Design review of a nanobody against a LUD domain-containing protein

The target is a LUD domain-containing protein, and the sequence used may be one domain of it: MENLKKVYEKHGFELICIPNKEEALRVAMSFVKPQMRIGFGGSTSVKEIGLYEYVTSRKDITLFNQYESGISMEENVERRRQGLLVDLYICSTNALSKNGELINADGSGNRVAAQMFGPKKVLIIAGKNKLVETIEDGFKRIREVAAPKNLERMNNVAKSMGKVPRYTLETIGQKFSYITGDEVGRTSIILVDEDLGF

The starting binder is a nanobody of 119 residues: QVQLVESGGGLVQAGGSLRLSCTASGRTSSIIAVAWFRQAPGKEREFLATVIFKNDFTYYMDSVKGRFTISRDKGKNTVYLQMDSLKPEDTAVYYCTAALKGGSRPDYWGQGTQVTVSS

Backbone model:
Amino acid sequence: MENLKKVYEKHGFELICIPNKEEALRVAMSFVKPQMRIGFGGSTSVKEIGLYEYVTSRKDITLFNQYESGISMEENVERRRQGLLVDLYICSTNALSKNGELINADGSGNRVAAQMFGPKKVLIIAGKNKLVETIEDGFKRIREVAAPKNLERMNNVAKSMGKVPRYTLETIGQKFSYITGDEVGRTSIILVDEDLGF
Amino acid sequence: QVQLVESGGGLVQAGGSLRLSCTASGRTSSIIAVAWFRQAPGKEREFLATVIFKNDFTYYMDSVKGRFTISRDKGKNTVYLQMDSLKPEDTAVYYCTAALKGGSRPDYWGQGTQVTVSS
């Protein structure tokens, strides 16, 4: 853990190793300041620790929440675009390597774009299940774990709405990134010693 | 669709205590968190504390940590703010607000309850 922290710091990432979900939430809460503009990428990990609920309760910030019920598809897209120019972007990662690298696949692309550029600060929440040895193992994890589970999730959403599933394993995530560094102070990663998301 | 009513405000001497209530009605099952704010004359509305319903985790700003405590009565759809060791600087209108499962648009606020702490 101390060794991994130094590896990530060499790449300009702050890695914060936390033992459980409650402490992860407590640390994540400290990133939220009054008057911030905040966006987030869809993340089971962010919801599992309770951070979505917390940020939604913070009525002293501006939240670009694409998950709000009753908004049009056009407004959904616009909120995802606004999330690229915020003070704080909250998301997860599909994999993080032991060599200080972040590996992701995205559908609409807003999450991978925000991690790369736009938001002044990026906060990543990740469980220990996301840790891989190499970049290649990260892409393998996406193909074998993350993409199938995301496809299953999207098929269930379509079924619940009475719609025909539109995605295949090949089309569920076609926008890939790997990030091997960032400017110091921009990206913080909370790595939790529990499994989070997929 | 959700209505919030604050109550329990009033006049109290410095060093005293007061308990505020935030009672919810309507689609209360959609509430995922409740937060308390206050607004002193001439100042912006200030976030104080929140409780997250899924795990009852609470968070307090430093200005009130140790003096204020949030609790819930699930059966009455009520969130309480226990305020102890009150100071004249705590004088404000106190508001509760709800975060909803589907987002919080429009924002759901109560009408507020006045707390006045006399020296």

The site is a mostly helical face of the target, covering parts of Glu22 to Met29 and Lys47 to Ser57, plus neighbouring residues out to Ser69. Numbering is sequential along each chain and follows no antibody scheme. Structures and binding effects alike are computed, not measured, and may be mistaken. All substitutions are in the binder, and each mutant is compared with the template, the best design up to that point.

I52L changes a CDR2 isoleucine lying against target Glu53 and Tyr54. Predicted binding improves, and this mutant becomes the template. Leucine keeps both partners and reaches target Gly50, although binder Ala33 and Lys54 lose their contact and salt bridge, respectively, with target Glu53. Branching farther from the backbone may fit this surface better.

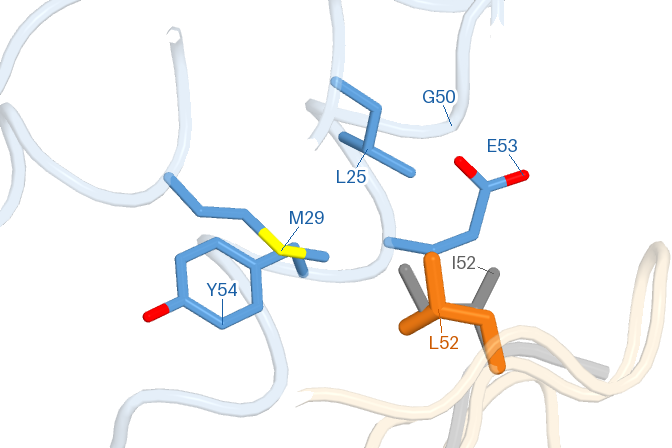
I52L beside target Gly50, Glu53 and Tyr54, with the old side chain gray, the new one orange and target residues blue. Throughout, dashed lines are the polar contacts of just the one model drawn; only those that persist from model to model count as bonds in the text.

Y59L replaces a CDR2 tyrosine resting on target Met29 and Tyr54. In its presence, modelled binding appears greatly diminished, and no reliable pose emerges. With these neighbours, leucine may not make up for the ring's broad hydrophobic contact.

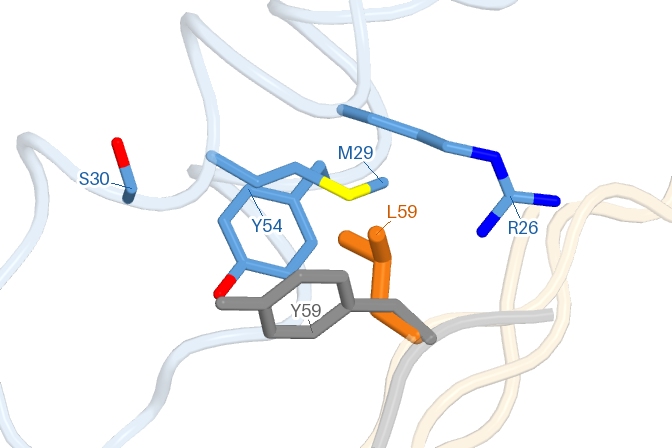
Y59L, overlaid on the earlier pose, near target Met29 and Tyr54.

F57I replaces a CDR2 phenylalanine spanning target Glu22, Leu25, Arg26 and Met29. The predicted effect on affinity is beneficial, and the template takes on Ile57. Isoleucine touches only Glu22 and Leu25, but the backbone of binder Thr58 gains a hydrogen bond to target Arg26. Losing the ring perhaps lets the binder settle closer.

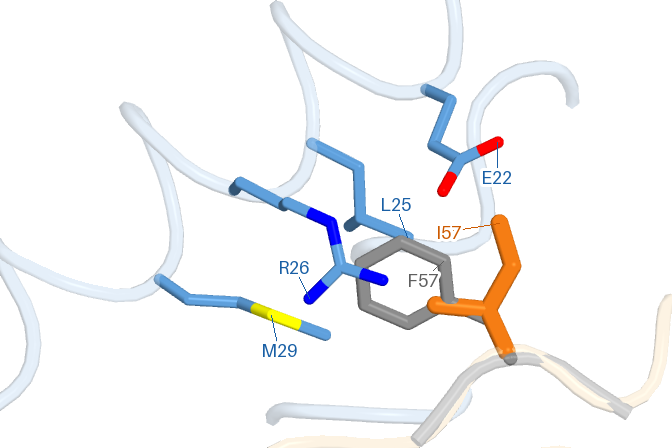
F57I with target Glu22, Leu25, Arg26 and Met29.

L52R/I57Q/A98F/G102V alters CDR2 and CDR3. Leu52 now meets target Met29, Glu53 and Tyr54, and Ile57 meets Glu22 and Leu25. Binder Ala98 grazes target Lys59, while Gly102 bonds backbone to backbone with target Ser69. According to the prediction, this mutant binds far worse than the template, with no dependable pose. Polar groups at hydrophobic contacts or added bulk in CDR3 could each be responsible.

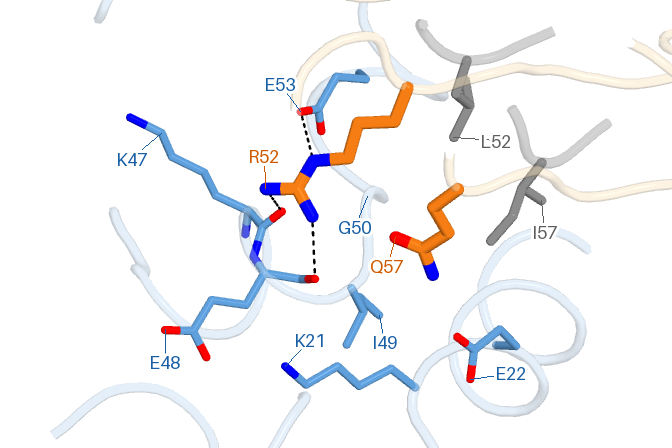
L52R and I57Q near target Glu22, Lys47, Gly50 and Glu53.

I32L/K54R/A98K/G103P involves CDR1's Ile32, against target Glu53, and CDR2's Lys54, bonded to the target Lys47 backbone. Binder Ala98 brushes target Lys59, and Gly103 brushes Tyr52, Asn65 and Glu68. Computed binding suffers badly. Leu32 keeps its contact, Arg54 adds bonds to target Glu48 and Glu53, and Lys98 bonds through its backbone to target Lys59. However, binder Gly102, Ser104 and Arg105 lose contacts with target Ser69, Lys59 and Glu68. Proline may distort CDR3, though its effect is not isolated.

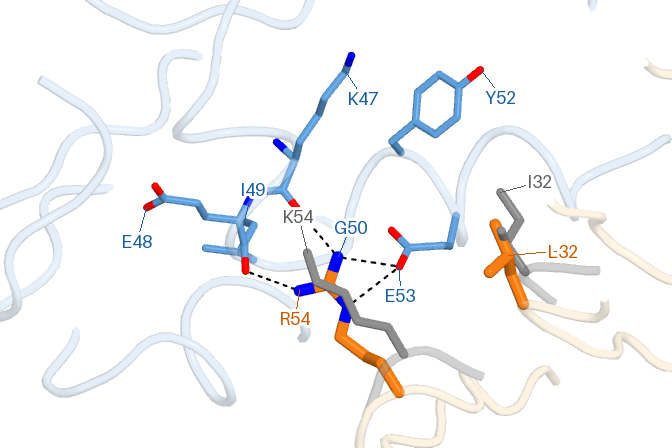
K54R and I32L near target Lys47, Glu48 and Glu53.

Y59L returns on the template carrying Ile57, where the tyrosine still lies on target Met29 and Tyr54. Modelled binding again appears sharply diminished, without a credible pose. The change at binder position 57 is evidently not enough to accommodate leucine.

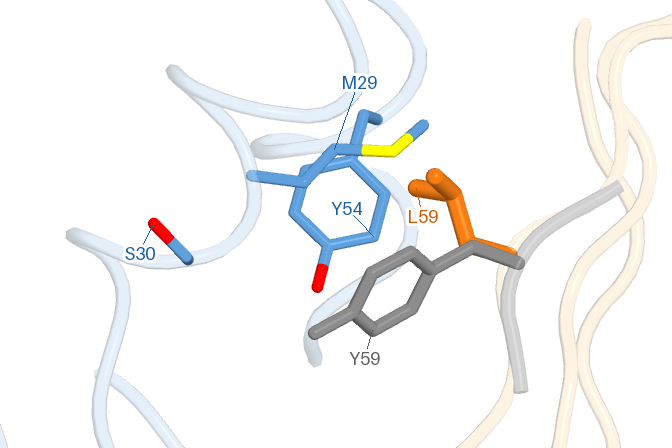
Y59L, overlaid on the earlier pose, with target Met29, Ser30 and Tyr54.

V34A trims a CDR1 valine that has no consistent target contact. Little effect on affinity is expected, and the template keeps valine. Alanine also stays clear of the target. Binder Asp107 gains a contact with target Lys59 while Ser104 loses its hydrogen bond there, possibly an even trade.

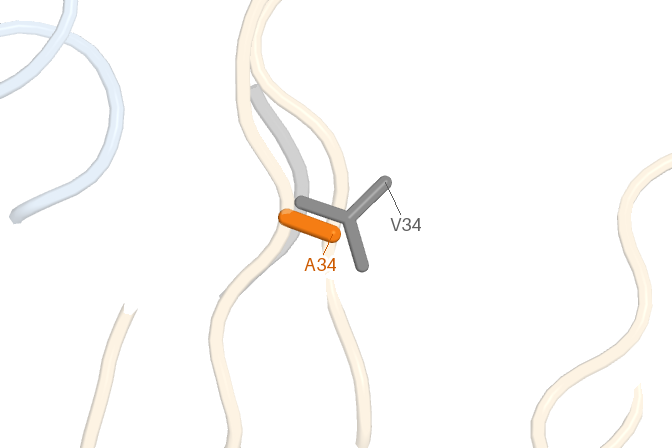
V34A, with no target residue close enough to draw.

L52Y/Y59W/G103P/R105K changes binder Leu52 and Tyr59, which share target Met29 and Tyr54, and the lightly touching Gly103. It also replaces CDR3's Arg105, which pairs with target Glu68 but sits near the like-charged Arg79. The mutant is predicted to bind far worse than the template, and its placement is uncertain. Larger rings could crowd the shared patch, but the CDR3 substitutions are also suspects.

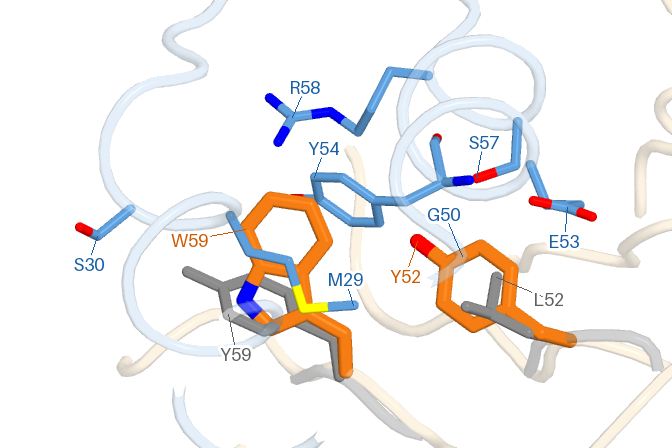
L52Y and Y59W, overlaid on the earlier pose, near target Met29, Glu53 and Tyr54.

L52I restores the original residue where leucine contacts target Met29, Glu53 and Tyr54. Predicted binding suffers heavily, and no convincing pose is found. Since isoleucine was workable in the starting design, side-chain shape here may matter more once binder Phe57 is gone.

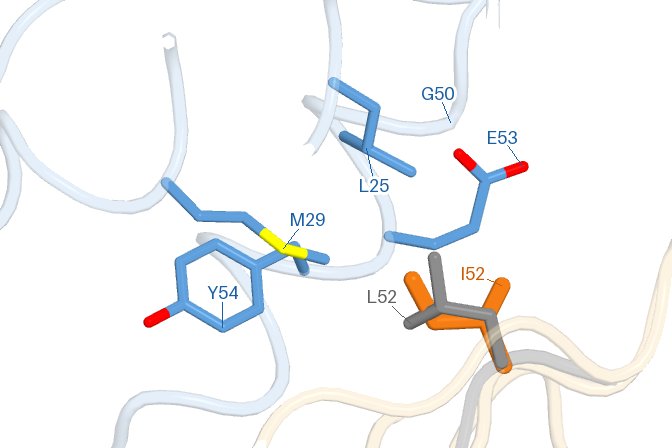
L52I, overlaid on the earlier pose, near target Met29, Glu53 and Tyr54.

I57M puts a longer, flexible chain where isoleucine meets target Glu22 and Leu25. Modelled binding appears essentially unaffected, so Ile57 stays. Methionine keeps these contacts and reaches target Arg26, while binder Thr58 loses its backbone bond to that arginine. The gain and loss may cancel.

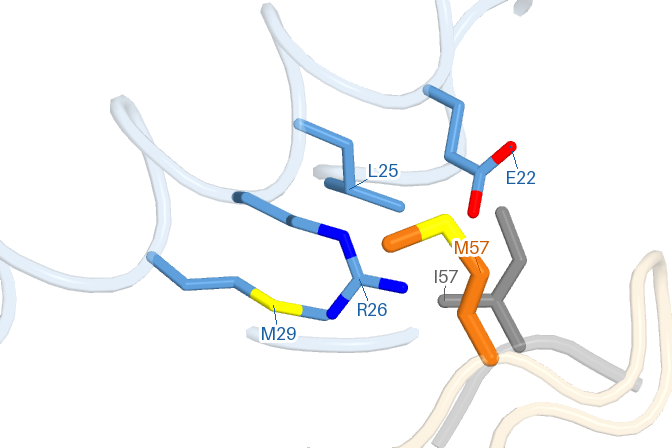
I57M with target Glu22, Leu25, Arg26 and Met29.

A35S/Y59L/T97D/P106N spans all three CDRs. Binder Ala35 skims target Ser57, Tyr59 covers Met29 and Tyr54, Thr97 lies against Lys59, and Pro106 has no lasting contact. The expected effect on affinity is beneficial, and all four substitutions enter the template. Ser35 still skims Ser57, while Leu59 contacts target Leu25, Arg26, Met29 and Tyr54. Asp97 forms a salt bridge with target Lys59, and the Asn106 backbone bonds to the same lysine.

The surrounding interface shifts too. Binder Arg105 gains bonds to the backbone of target Thr56 and Arg58, and Phe47 gains contact with target Tyr54. Binder Phe37, Thr50 and Leu52 lose contacts with target Asp60, Ser57 and Tyr54. This rearrangement may explain why Leu59 is now tolerated, but no single substitution can take the credit.

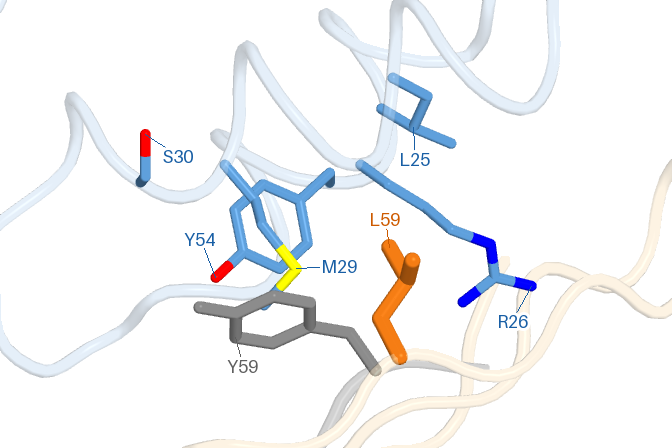
Y59L among target Leu25, Arg26, Met29 and Tyr54.

L59I/G103M/S104Y/N106D changes that leucine on the target's Leu25 to Tyr54 patch, binder Gly103 and Ser104, both lightly touching target Glu68, and Asn106, bonded to target Lys59. According to the prediction, it binds far worse than the template. Ile59 loses target Leu25 and Arg26, Met103 and Tyr104 only graze Glu68, and binder Lys54 loses the Glu53 salt bridge it had regained. Asp106 adds a salt bridge to target Lys59, but this and other new contacts apparently cannot compensate.

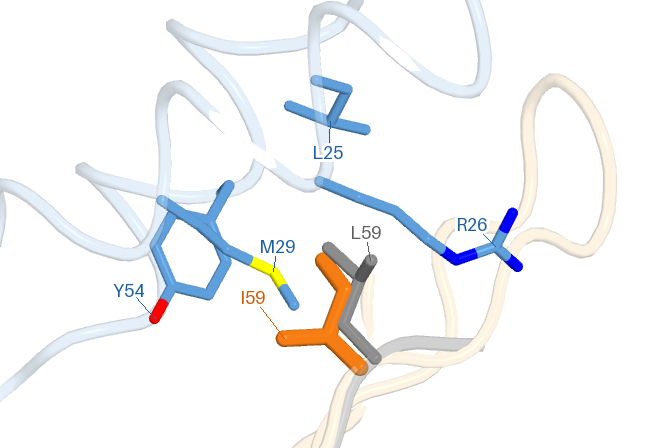
L59I with target Leu25, Arg26, Met29 and Tyr54.

S35R/K54A/T58V/N106R replaces binder Ser35, near target Ser57, and Lys54, which engages Lys47 and Glu53. It also changes Thr58 and Asn106, whose backbones bond to target Arg26 and Lys59. Computed binding suffers severely, leaving no trustworthy pose. Alanine cannot form the salt bridge, and Arg106 could repel target Lys59, but the causes cannot be separated.

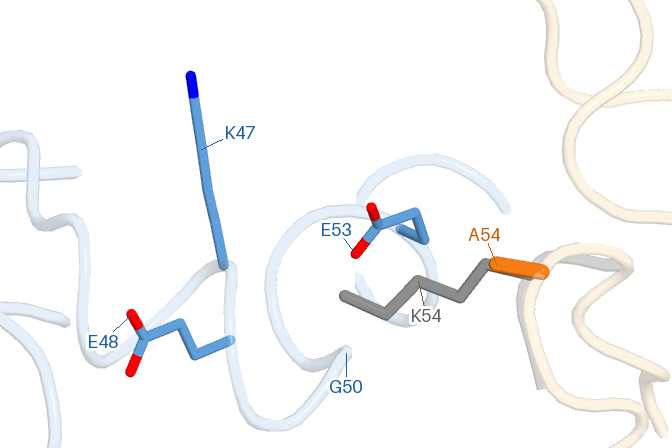
K54A, overlaid on the earlier pose, near target Lys47 and Glu53.

R105K acts on an arginine that now hydrogen-bonds to the backbone of target Val55, Thr56, Arg58 and Ile61 and lies against Lys59 and Leu63. With lysine present, modelled binding appears diminished. The new side chain merely grazes target Glu68. Charge is conserved, so the likely loss is arginine's flat guanidinium group, which can donate to several backbone carbonyls at once.

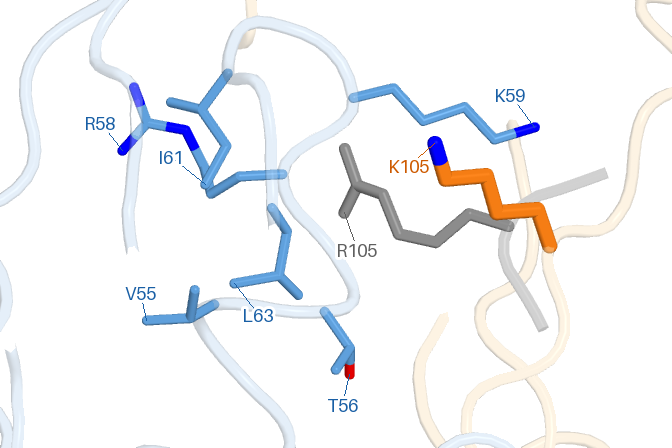
R105K near target Val55, Thr56, Arg58, Lys59, Ile61 and Leu63.

V34S/S35A/L52I/D97T changes binder Val34, away from the interface, Ser35, beside target Ser57, Leu52, on Gly50 and Glu53, and Asp97, paired with Lys59. The predicted effect on affinity is strongly detrimental, and no firm pose results. The return of Ile52 and the removal of the aspartate's charge are both plausible causes.

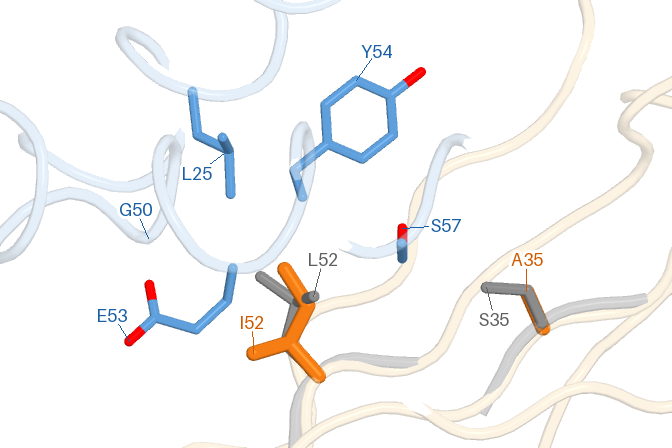
L52I and S35A, overlaid on the earlier pose, near target Gly50, Glu53 and Ser57.

D97S by itself replaces the aspartate that contacts and salt-bridges target Lys59. The mutant is predicted to bind worse than the template. Serine hardly reaches the lysine, which suggests that the charge pair contributes.

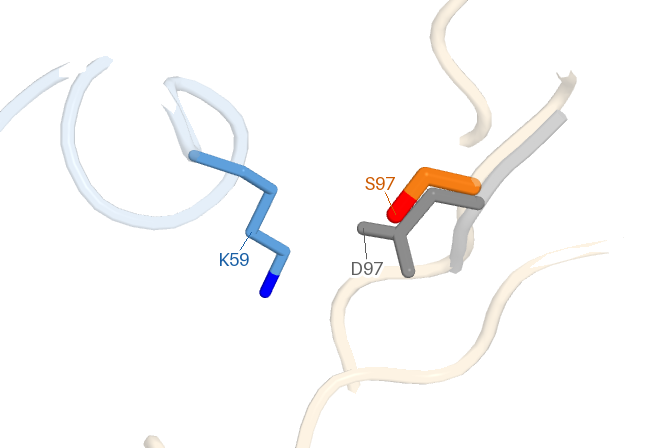
D97S beside target Lys59.

D97Q offers target Lys59 a longer, neutral partner in place of the same aspartate. Predicted binding suffers greatly. Glutamine touches the lysine without a salt bridge. Binder Arg105 trades its bonds to target Thr56 and Arg58 for contact with Glu68, and binder Lys54 loses its salt bridge to Glu53. Extra length may disturb the fit, compounding the lost charge.

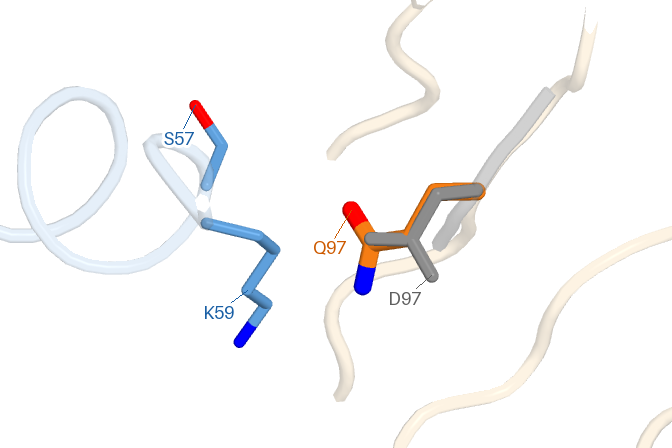
D97Q with target Ser57 and Lys59.

The best design is therefore A35S/I52L/F57I/Y59L/T97D/P106N, predicted to bind far better than the start, with a confidently modelled interface: QVQLVESGGGLVQAGGSLRLSCTASGRTSSIIAVSWFRQAPGKEREFLATVLFKNDITLYMDSVKGRFTISRDKGKNTVYLQMDSLKPEDTAVYYCDAALKGGSRNDYWGQGTQVTVSS

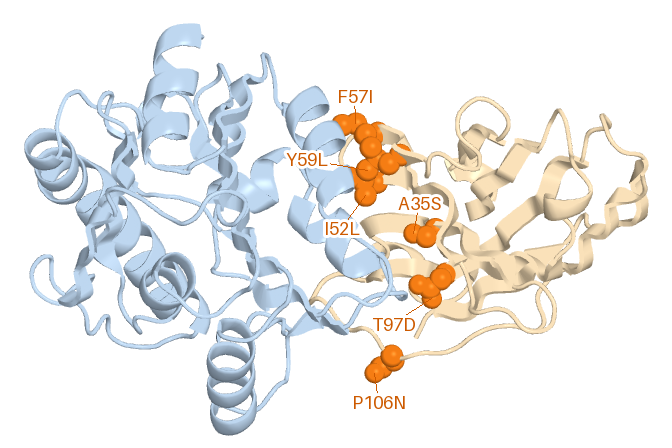
The whole final complex, target pale blue and binder pale orange, with side chains that differ from the start as orange spheres.

For this target, the predictions favor a short, acidic side chain at binder position 97 facing target Lys59, which binder Phe37, Trp109 and the Asn106 backbone also contact. They favor arginine at 105, bonding to the target backbone between Val55 and Ile61. In CDR2 they favor medium-sized hydrophobic residues: leucine at 52 against target Gly50 and Glu53, isoleucine or methionine at 57 against Glu22 and Leu25, and leucine at 59 against Leu25, Arg26, Met29 and Tyr54. Leu59 succeeds only in the company of Ser35, Asp97 and Asn106. Binder Lys54, paired with target Glu53, and Gly102, bonded to target Ser69, are worth retaining, though neither is tested alone.

The predictions argue against isoleucine at binder position 52, serine or glutamine at 97, lysine at 105, and Y59L on its own. Proline or bulkier residues at 102 to 104 appear only in poorly performing combinations, so they warrant caution, although their individual effects are unknown.